Nanobody variants against a MerR transcriptional regulator

The target was a DNA-binding transcriptional regulator of the MerR family from Actinomycetota, possibly a single domain of the protein.

Target sequence: MDETGKLLQIGDVAERVGLSLRTVRYYEEQGLLTPESRTAGGFRLFSELQVDRLALIKQMKPLGFTIQEMRELLDARDQLQAAGPDARAAARELLSRYADDAAKRCAKLQEQLRQAEGLADQLRAEAG

Starting nanobody, numbered sequentially along the chain: QVQLVESGGGLVQAGGSLRLSCAASGFTVSNNLMAWYRQAPGKEREWVAAIGPAPGSTRYADSVKGRFTISRDNAKNTVYLQMNSLKPEDTAVYYCNVFLRLEGSRYREYWGQGTQVTVSA

This is the structural model for those sequences.
Amino acid sequence: MDETGKLLQIGDVAERVGLSLRTVRYYEEQGLLTPESRTAGGFRLFSELQVDRLALIKQMKPLGFTIQEMRELLDARDQLQAAGPDARAAARELLSRYADDAAKRCAKLQEQLRQAEGLADQLRAEAG
Amino acid sequence: QVQLVESGGGLVQAGGSLRLSCAASGFTVSNNLMAWYRQAPGKEREWVAAIGPAPGSTRYADSVKGRFTISRDNAKNTVYLQMNSLKPEDTAVYYCNVFLRLEGSRYREYWGQGTQVTVSA
């Protein structure tokens, strides 16, 4: 996907990621999505990078991350890209914490999946 | 204007304690990832501790875990580094750091002037 040059209004962003406009507006209000620029008429425009941020939010929300945790993670990711060599460690360490946390949450979901599959198998067997 | 001003450094004997302060102006510390770094003479600057906006969002370098505590006072817009059980290898200039969001995904990096900590044997 070419991440340069394409700018979208918020309604197009919502359609692209498969979220309601209300949900995308809420994420913007919480600082998870930030306009890149505005049209001459004042409408907010978002980049492909902001669309990618929403895709990450969709992955993190089912794992149980709060809005504040998601904002902190996304901001640290951006800071790591912006930081000079001497200043990357704080953002890197915060991302490492979230990677560990995400791994723990994934392991928990995998166990829940195994239990649910066991239930489905049991019920299927009982039905004959 | 964005400013970070460190204070609280000094000379202390090994085993002693100091509390560093980073007074911030021009932005709100509670909304940002705040960090402490240190640099000893002839060495590269190294990360010490960080505190983020989310609850429990503190991290420490392995060399200071259990001895140092980062905290903030939102009313004073100030971040602290409580340093206990100080060792000679903790001797360094300590710097406060923040990245502030400009527009979109762009950030600007800010540092304080530093405060000297000297730990005598």

Every structure and binding outcome described here was computed, and none was measured.

The first variant was Pro53Arg, in the nanobody's CDR2. The proline lay against the target's Glu72, and its backbone hydrogen-bonded to Gln68. This variant ranked far worse than the starting design, which remained the incumbent. No reliable binding pose emerged, so the cause is uncertain, but a long, positively charged side chain may sit badly near the target's Arg71.

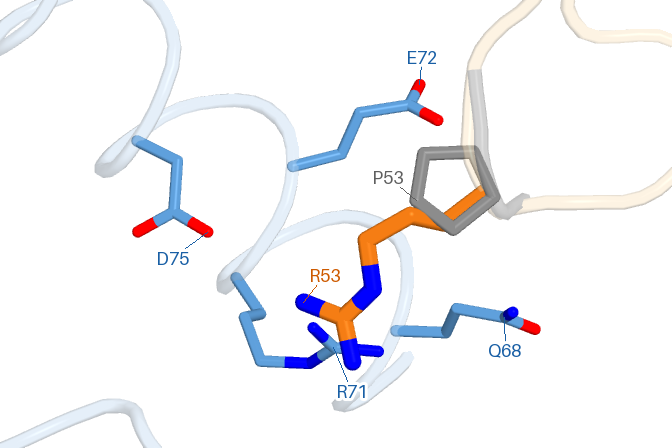
Pro53Arg superposed on the starting pose near Gln68, Arg71, Glu72 and Asp75, with the old side chain gray, the new one orange and target residues blue. Throughout, dashed lines are the polar contacts of just the one model drawn; the discussion ignores those that don't recur across predictions.

Gly52Asn/Gly56Ile/Arg101Phe altered CDR2 and CDR3 together. The glycines only grazed the target, at Glu72 and Arg97 respectively, while Arg101 formed a salt bridge with the target's Asp75, hydrogen-bonded to Thr34 and lay near the like-charged Arg53. Predicted binding was greatly reduced, and the variant was dropped. The complex could not be modelled with confidence. Losing the salt bridge and crowding the glycine sites are both plausible causes, and they cannot be separated here.

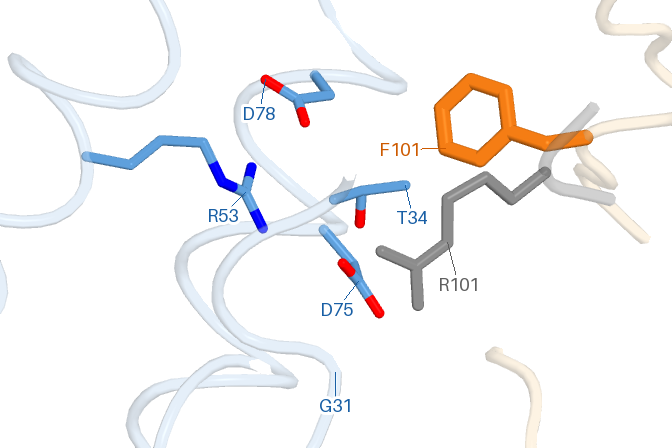
Arg101Phe superposed on the starting pose, with the target's Thr34, Arg53, Asp75 and Asp78.

Next came Ser57Ile/Phe99Ala/Tyr107Pro. Ser57 in CDR2 hydrogen-bonded to the target's Glu72. In CDR3, Phe99 covered the target's Gln79, Ala83 and Ala87, and Tyr107 rested on Asp78 and Gln79 while hydrogen-bonding to Asp75. The calculation strongly disfavored the combination, leaving the incumbent in place. There was no dependable pose to inspect. Removing both aromatic rings probably cost much of the contact made by CDR3, and proline may also have distorted the loop, but no single replacement can be blamed.

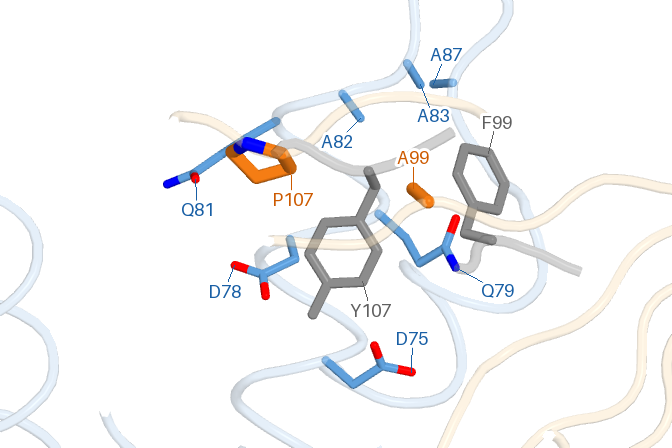
Tyr107Pro and Phe99Ala beside the target's Asp75, Asp78, Gln79, Ala83 and Ala87.

Leu33Asn replaced a CDR1 leucine that sat against the target's Ala90 and Leu94. It was predicted to destabilize the complex severely and was not kept. The nanobody no longer found a convincing position on the target. Asparagine is close to leucine in size, so the likely problem was a polar amide facing nonpolar side chains that offer it no hydrogen bonds.

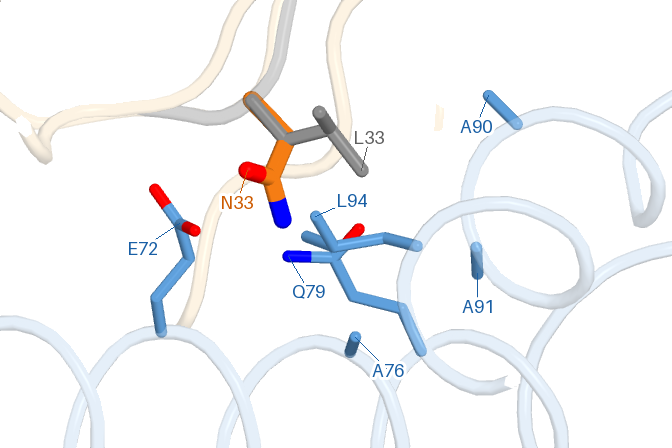
Leu33Asn overlaid on the starting pose, near the target's Ala76, Gln79, Ala90 and Leu94.

In Ala54Thr, the original CDR2 alanine touched the target's Gln68 and hydrogen-bonded through its backbone to Glu72. Predicted binding improved, and this variant became the incumbent. Threonine kept the backbone bond and added a side-chain hydrogen bond to Glu72. Its somewhat larger, branched side chain may have fitted this part of the target helix better, though this comparison could not distinguish shape from hydrogen bonding.

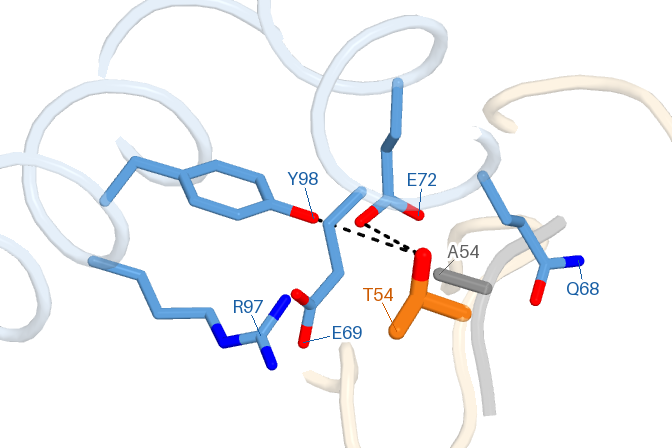
Ala54Thr with the target's Gln68, Glu69, Glu72 and Tyr98.

Pro53Thr/Phe99Leu/Ser105Thr was built on that design. Pro53 contacted the target's Gln68 and Glu72, Phe99 lay over Gln79, Ala83 and Ala87, and Ser105 in CDR3 hydrogen-bonded to Gln50. The ranking was about the same, so the incumbent stayed. Thr53 made a backbone hydrogen bond to the target's Glu72, while Thr54 lost its own. Leu99 retained Gln79 and Ala83, and Thr105 leaned on Asp78 in place of the Gln50 bond. The nanobody's Glu109 and Trp111 gained contact with the target's Ala87 and Asp86, respectively. Gains and losses may have cancelled.

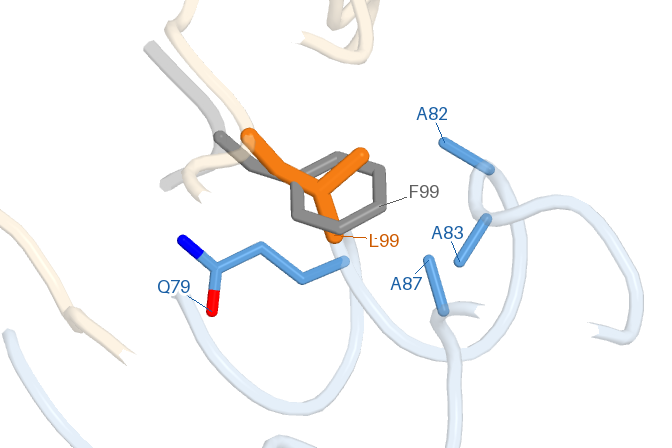
Phe99Leu facing the target's Gln79, Ala82, Ala83 and Ala87.

Phe99Trp/Ser105Arg/Glu109His was confined to CDR3. Phe99 and Ser105 had the contacts just described, and Glu109 brushed the target's Ala83, Gly84 and Ala87. This variant was predicted to bind far more weakly and was set aside. No trustworthy pose was obtained. Tryptophan may have been too bulky for the site, or arginine may have been repelled by the target's Arg53, but neither was tested alone.

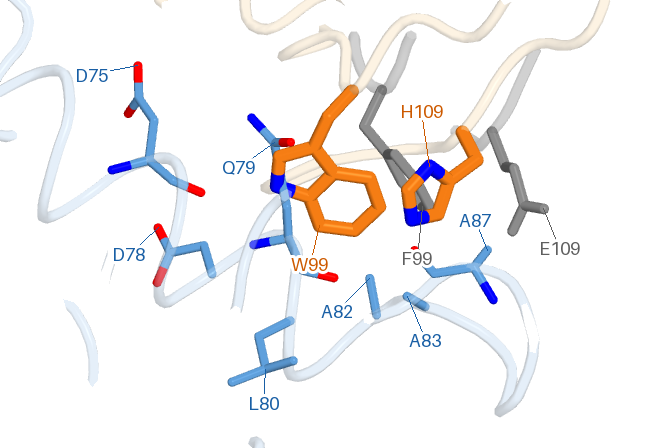
Phe99Trp and Glu109His overlaid on the incumbent's pose, by the target's Gln79, Ala82, Ala83 and Ala87.

Phe99Leu/Leu102Ile/Ser105Thr again replaced the phenylalanine over the target's Gln79, Ala83 and Ala87 and the serine bonded to Gln50, along with a CDR3 leucine that had no lasting target contact. It ranked better, and all three replacements were carried forward. Leu99 met the target's Gln79 and Ala83, Thr105 met Asp78, and Ile102 stayed clear of the interface. The nanobody's Glu109 now touched the target's Ala87 and hydrogen-bonded to the Gly84 backbone, while Tyr107 gained Ala82 and lost its bond to Asp75. The smaller leucine may have let CDR3 settle differently. However, Leu99 and Thr105 had brought no net gain alongside Thr53, so keeping Pro53 or introducing Ile102 presumably mattered too.

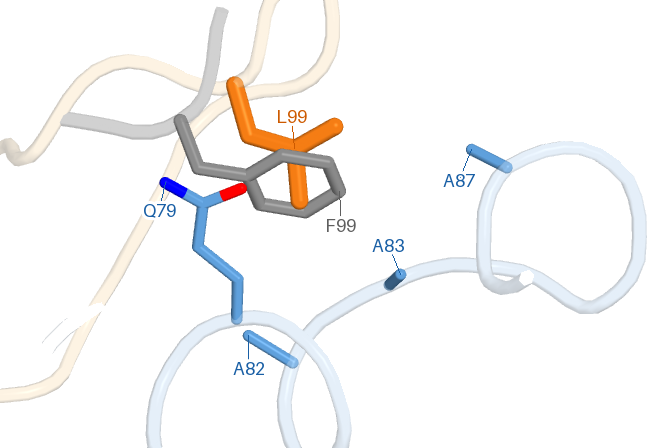
Phe99Leu alongside the target's Gln79, Ala82, Ala83 and Ala87.

Pro53Tyr put an aromatic ring where the proline rested on the target's Glu72. Predicted binding was essentially unchanged, and the proline was retained. Tyrosine lay along the target's Arg71 and Glu72 and hydrogen-bonded to Glu72 and Asp75. The neighboring Thr54 gained contacts with the target's Glu69, Glu72 and Tyr98, but Ser57 lost its bond to Glu72. A richer set of contacts thus brought no advantage. Since a large ring fitted here, size alone is unlikely to explain the earlier arginine result.

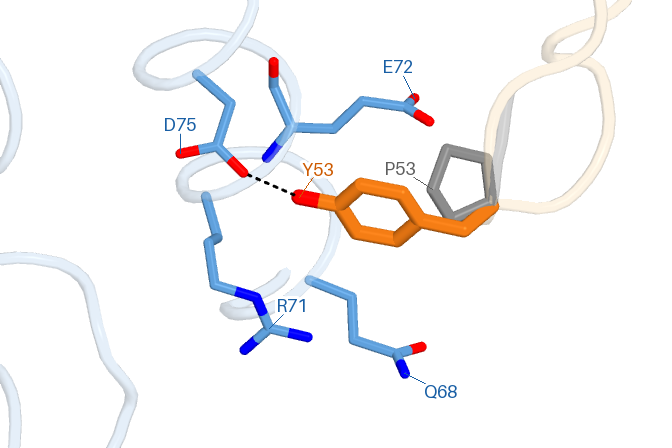
Pro53Tyr with the target's Gln68, Arg71, Glu72 and Asp75.

Arg101Lys exchanged one positive side chain for another at a position that, in the incumbent, formed salt bridges with the target's Asp75 and Asp78. The calculation had no real preference, and arginine stayed. Lysine paired only with Asp75, and the nanobody's Leu33 picked up the target's Gln79. A positive charge near Asp75 appeared sufficient, with little owed to the Asp78 bridge.

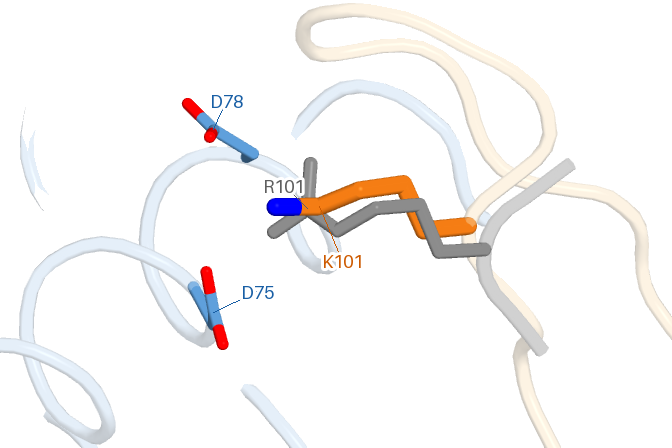
Arg101Lys next to the target's Asp75 and Asp78.

Arg59Leu removed a CDR2 arginine that lay against the target's Glu93 and Arg97, forming a salt bridge with Glu93 and a hydrogen bond to its backbone. The variant was predicted to bind more tightly and became the incumbent. Leucine kept contact with both residues and also reached the target's Leu94, and the nanobody's Thr58 gained a backbone hydrogen bond to Arg97. Nonpolar contact with Leu94 and the carbon portions of the charged side chains was probably worth more than the salt bridge. Removing a positive charge beside Arg97 may also have helped.

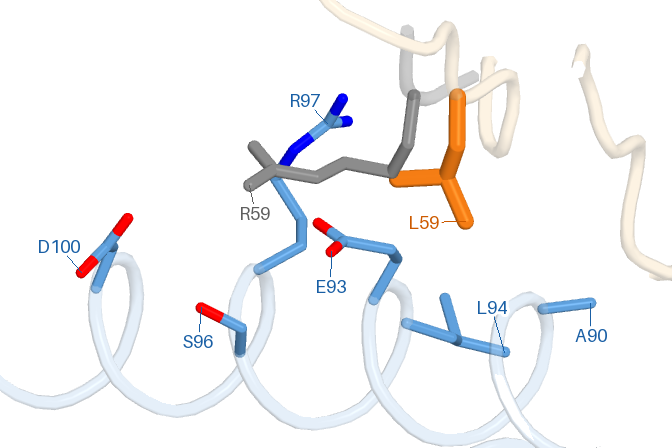
Arg59Leu against the target's Glu93, Leu94 and Arg97.

Leu99Ala shortened the CDR3 side chain that touched the target's Gln79 and Ala83. It ranked worse and was discarded. Alanine reached only Gln79, and the framework residue Tyr37 lost its hydrogen bond to the backbone of the target's Ala89. A methyl group probably left the site underfilled and loosened the neighboring contacts.

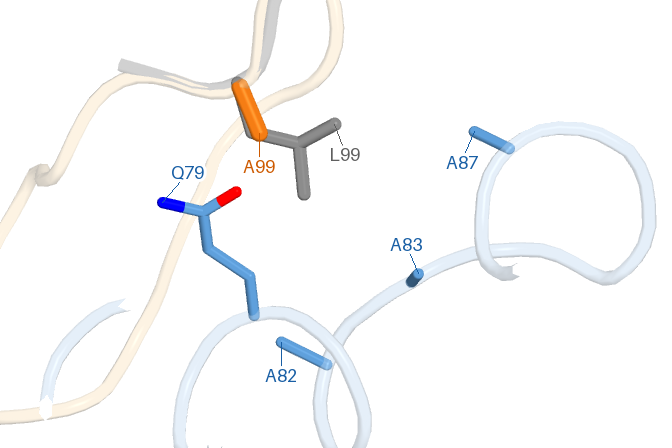
Leu99Ala near the target's Gln79, Ala82, Ala83 and Ala87.

With Leu33Ile, the CDR1 leucine nestled against the target's Ala90, Ala91 and Leu94 gave way to its isomer. The two designs ranked about equally, and the incumbent was kept. Isoleucine held on to Leu94 and traded Ala90 and Ala91 for Ala76, while the nanobody's Arg101 came against the target's Thr34. The patch seemed to accept either shape of aliphatic side chain.

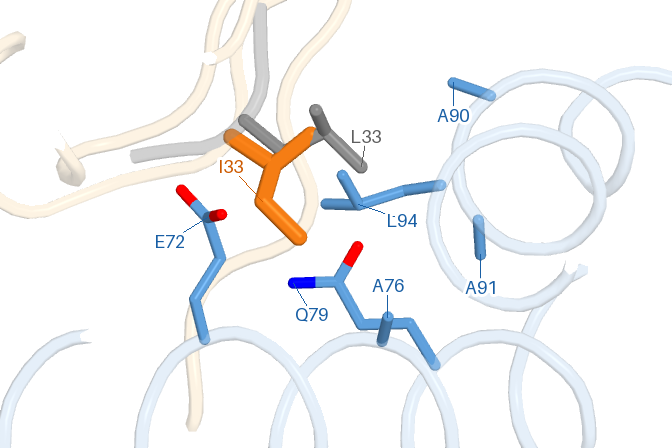
Leu33Ile among the target's Ala76, Ala90, Ala91 and Leu94.

Leu33Asn was then made in the current incumbent, again replacing the leucine that faced the target's Ala90, Ala91 and Leu94. Predicted binding fell sharply, and leucine stayed. As before, no credible pose was found. The improvements elsewhere did not compensate, and the contrast with isoleucine suggests that nonpolar character is what matters at this position.

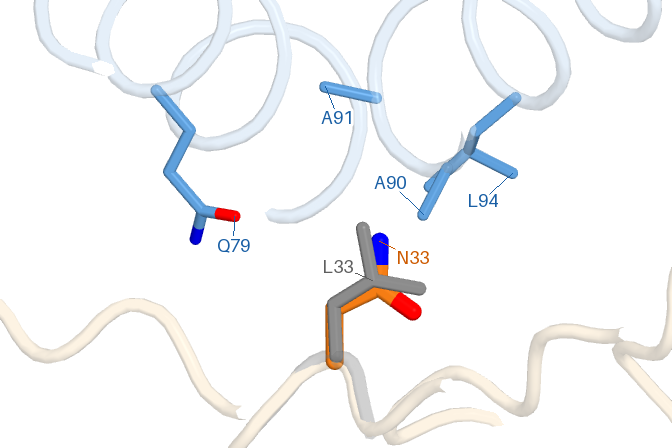
Leu33Asn superposed on the incumbent's pose, with the target's Gln79, Ala90, Ala91 and Leu94.

Leu99Tyr enlarged the side chain lying on the target's Gln79 and Ala83. The calculation disfavored it, so the incumbent stood. Tyrosine kept those contacts, added Ala87 and hydrogen-bonded to the backbone of Gly84, but the nanobody's Glu109 lost its hold on those same two target residues. The ring and its hydroxyl appear to have displaced a neighbor's interactions instead of adding to them.

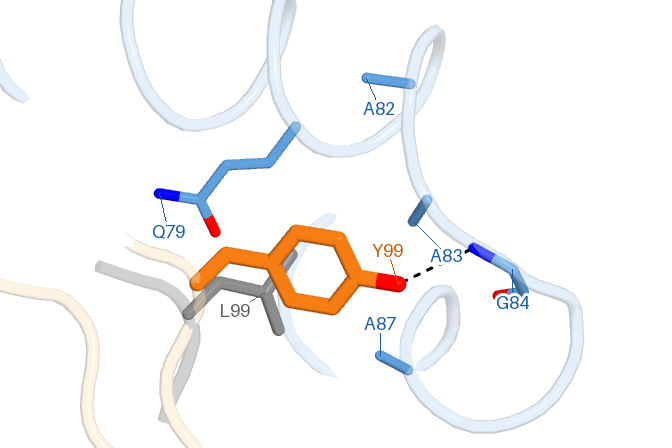
Leu99Tyr with the target's Gln79, Ala83, Gly84 and Ala87.

Tyr107Phe removed the hydroxyl from the CDR3 ring resting on the target's Asp78, Gln79 and Ala82. Predicted binding hardly moved, and the replacement was not adopted. Phenylalanine made the same contacts. The tyrosine's bond to Asp75 had already gone in this background, so the ring was probably the useful part.

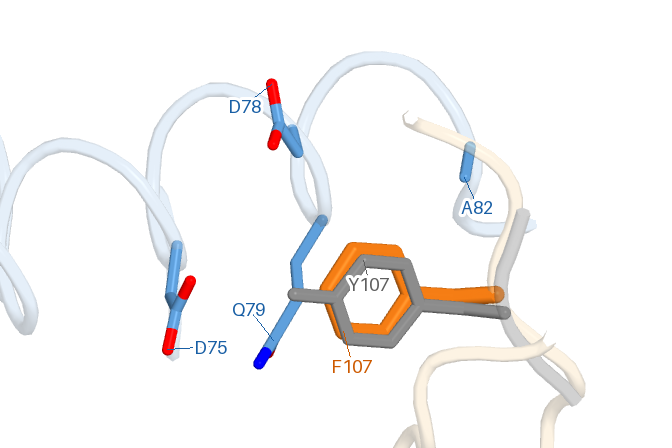
Tyr107Phe beside the target's Asp75, Asp78, Gln79 and Ala82.

Thr54Val substituted a methyl for the hydroxyl of the CDR2 threonine, which hydrogen-bonded to the target's Glu72 through both side chain and backbone. The variant ranked level with the incumbent, which was retained. Valine preserved the backbone bond and fitted against the target's Gln68, Glu69 and Glu72. The side-chain hydrogen bond was therefore dispensable in the prediction, and threonine's advantage over alanine may have come largely from its branched shape.

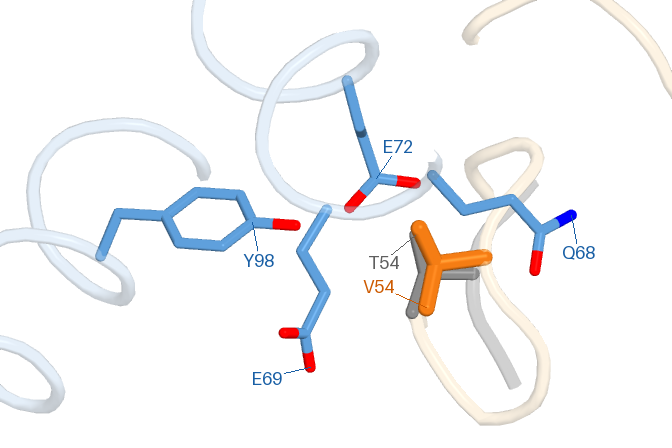
Thr54Val with the target's Gln68, Glu69, Glu72 and Tyr98.

The best design overall carried Ala54Thr/Arg59Leu/Phe99Leu/Leu102Ile/Ser105Thr. It ranked far better than the starting nanobody, and its interface was predicted with confidence.

Final sequence: QVQLVESGGGLVQAGGSLRLSCAASGFTVSNNLMAWYRQAPGKEREWVAAIGPTPGSTLYADSVKGRFTISRDNAKNTVYLQMNSLKPEDTAVYYCNVLLRIEGTRYREYWGQGTQVTVSA

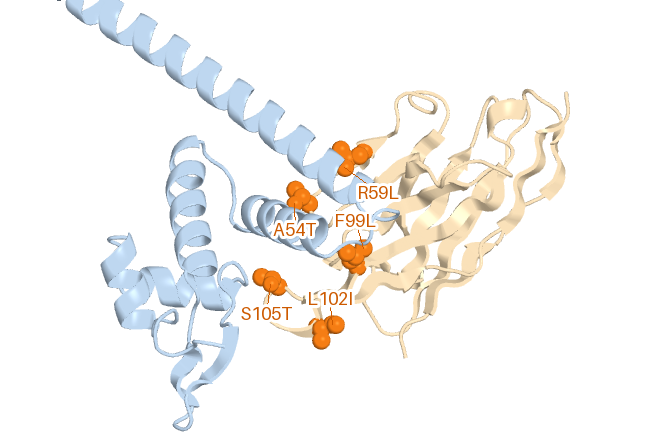
The final complex, with the target pale blue, the nanobody pale orange and the side chains that differ from the start as orange spheres.

The predictions favor a binder that covers the target's nonpolar patch at Ala90, Ala91 and Leu94. That means leucine or isoleucine at nanobody position 33, and leucine over arginine at 59, even at the cost of a salt bridge. The framework residues Tyr37, Trp47 and Trp111 contacted the target between Asp86 and Glu93, but were never varied.

Along the target helix from Gln68 to Ala82, the predictions favor a small branched residue at nanobody position 54, with its backbone bonded to the target's Glu72. They accept arginine or lysine at 101, opposite Asp75, and tyrosine or phenylalanine at 107, over Asp78, Gln79 and Ala82. At position 99 they favor a medium-sized nonpolar side chain such as leucine, which reaches the target's Ala83 and leaves room for the nanobody's Glu109 at Gly84. Ile102 and Thr105 belonged to a favored combination, but their separate contributions are unknown.

The replacements the predictions most clearly advise against are asparagine at 33 and arginine at 53, followed by alanine or tyrosine at 99. Added hydrogen bonds were a poor guide by themselves, particularly when they came at the expense of a neighboring residue's contacts.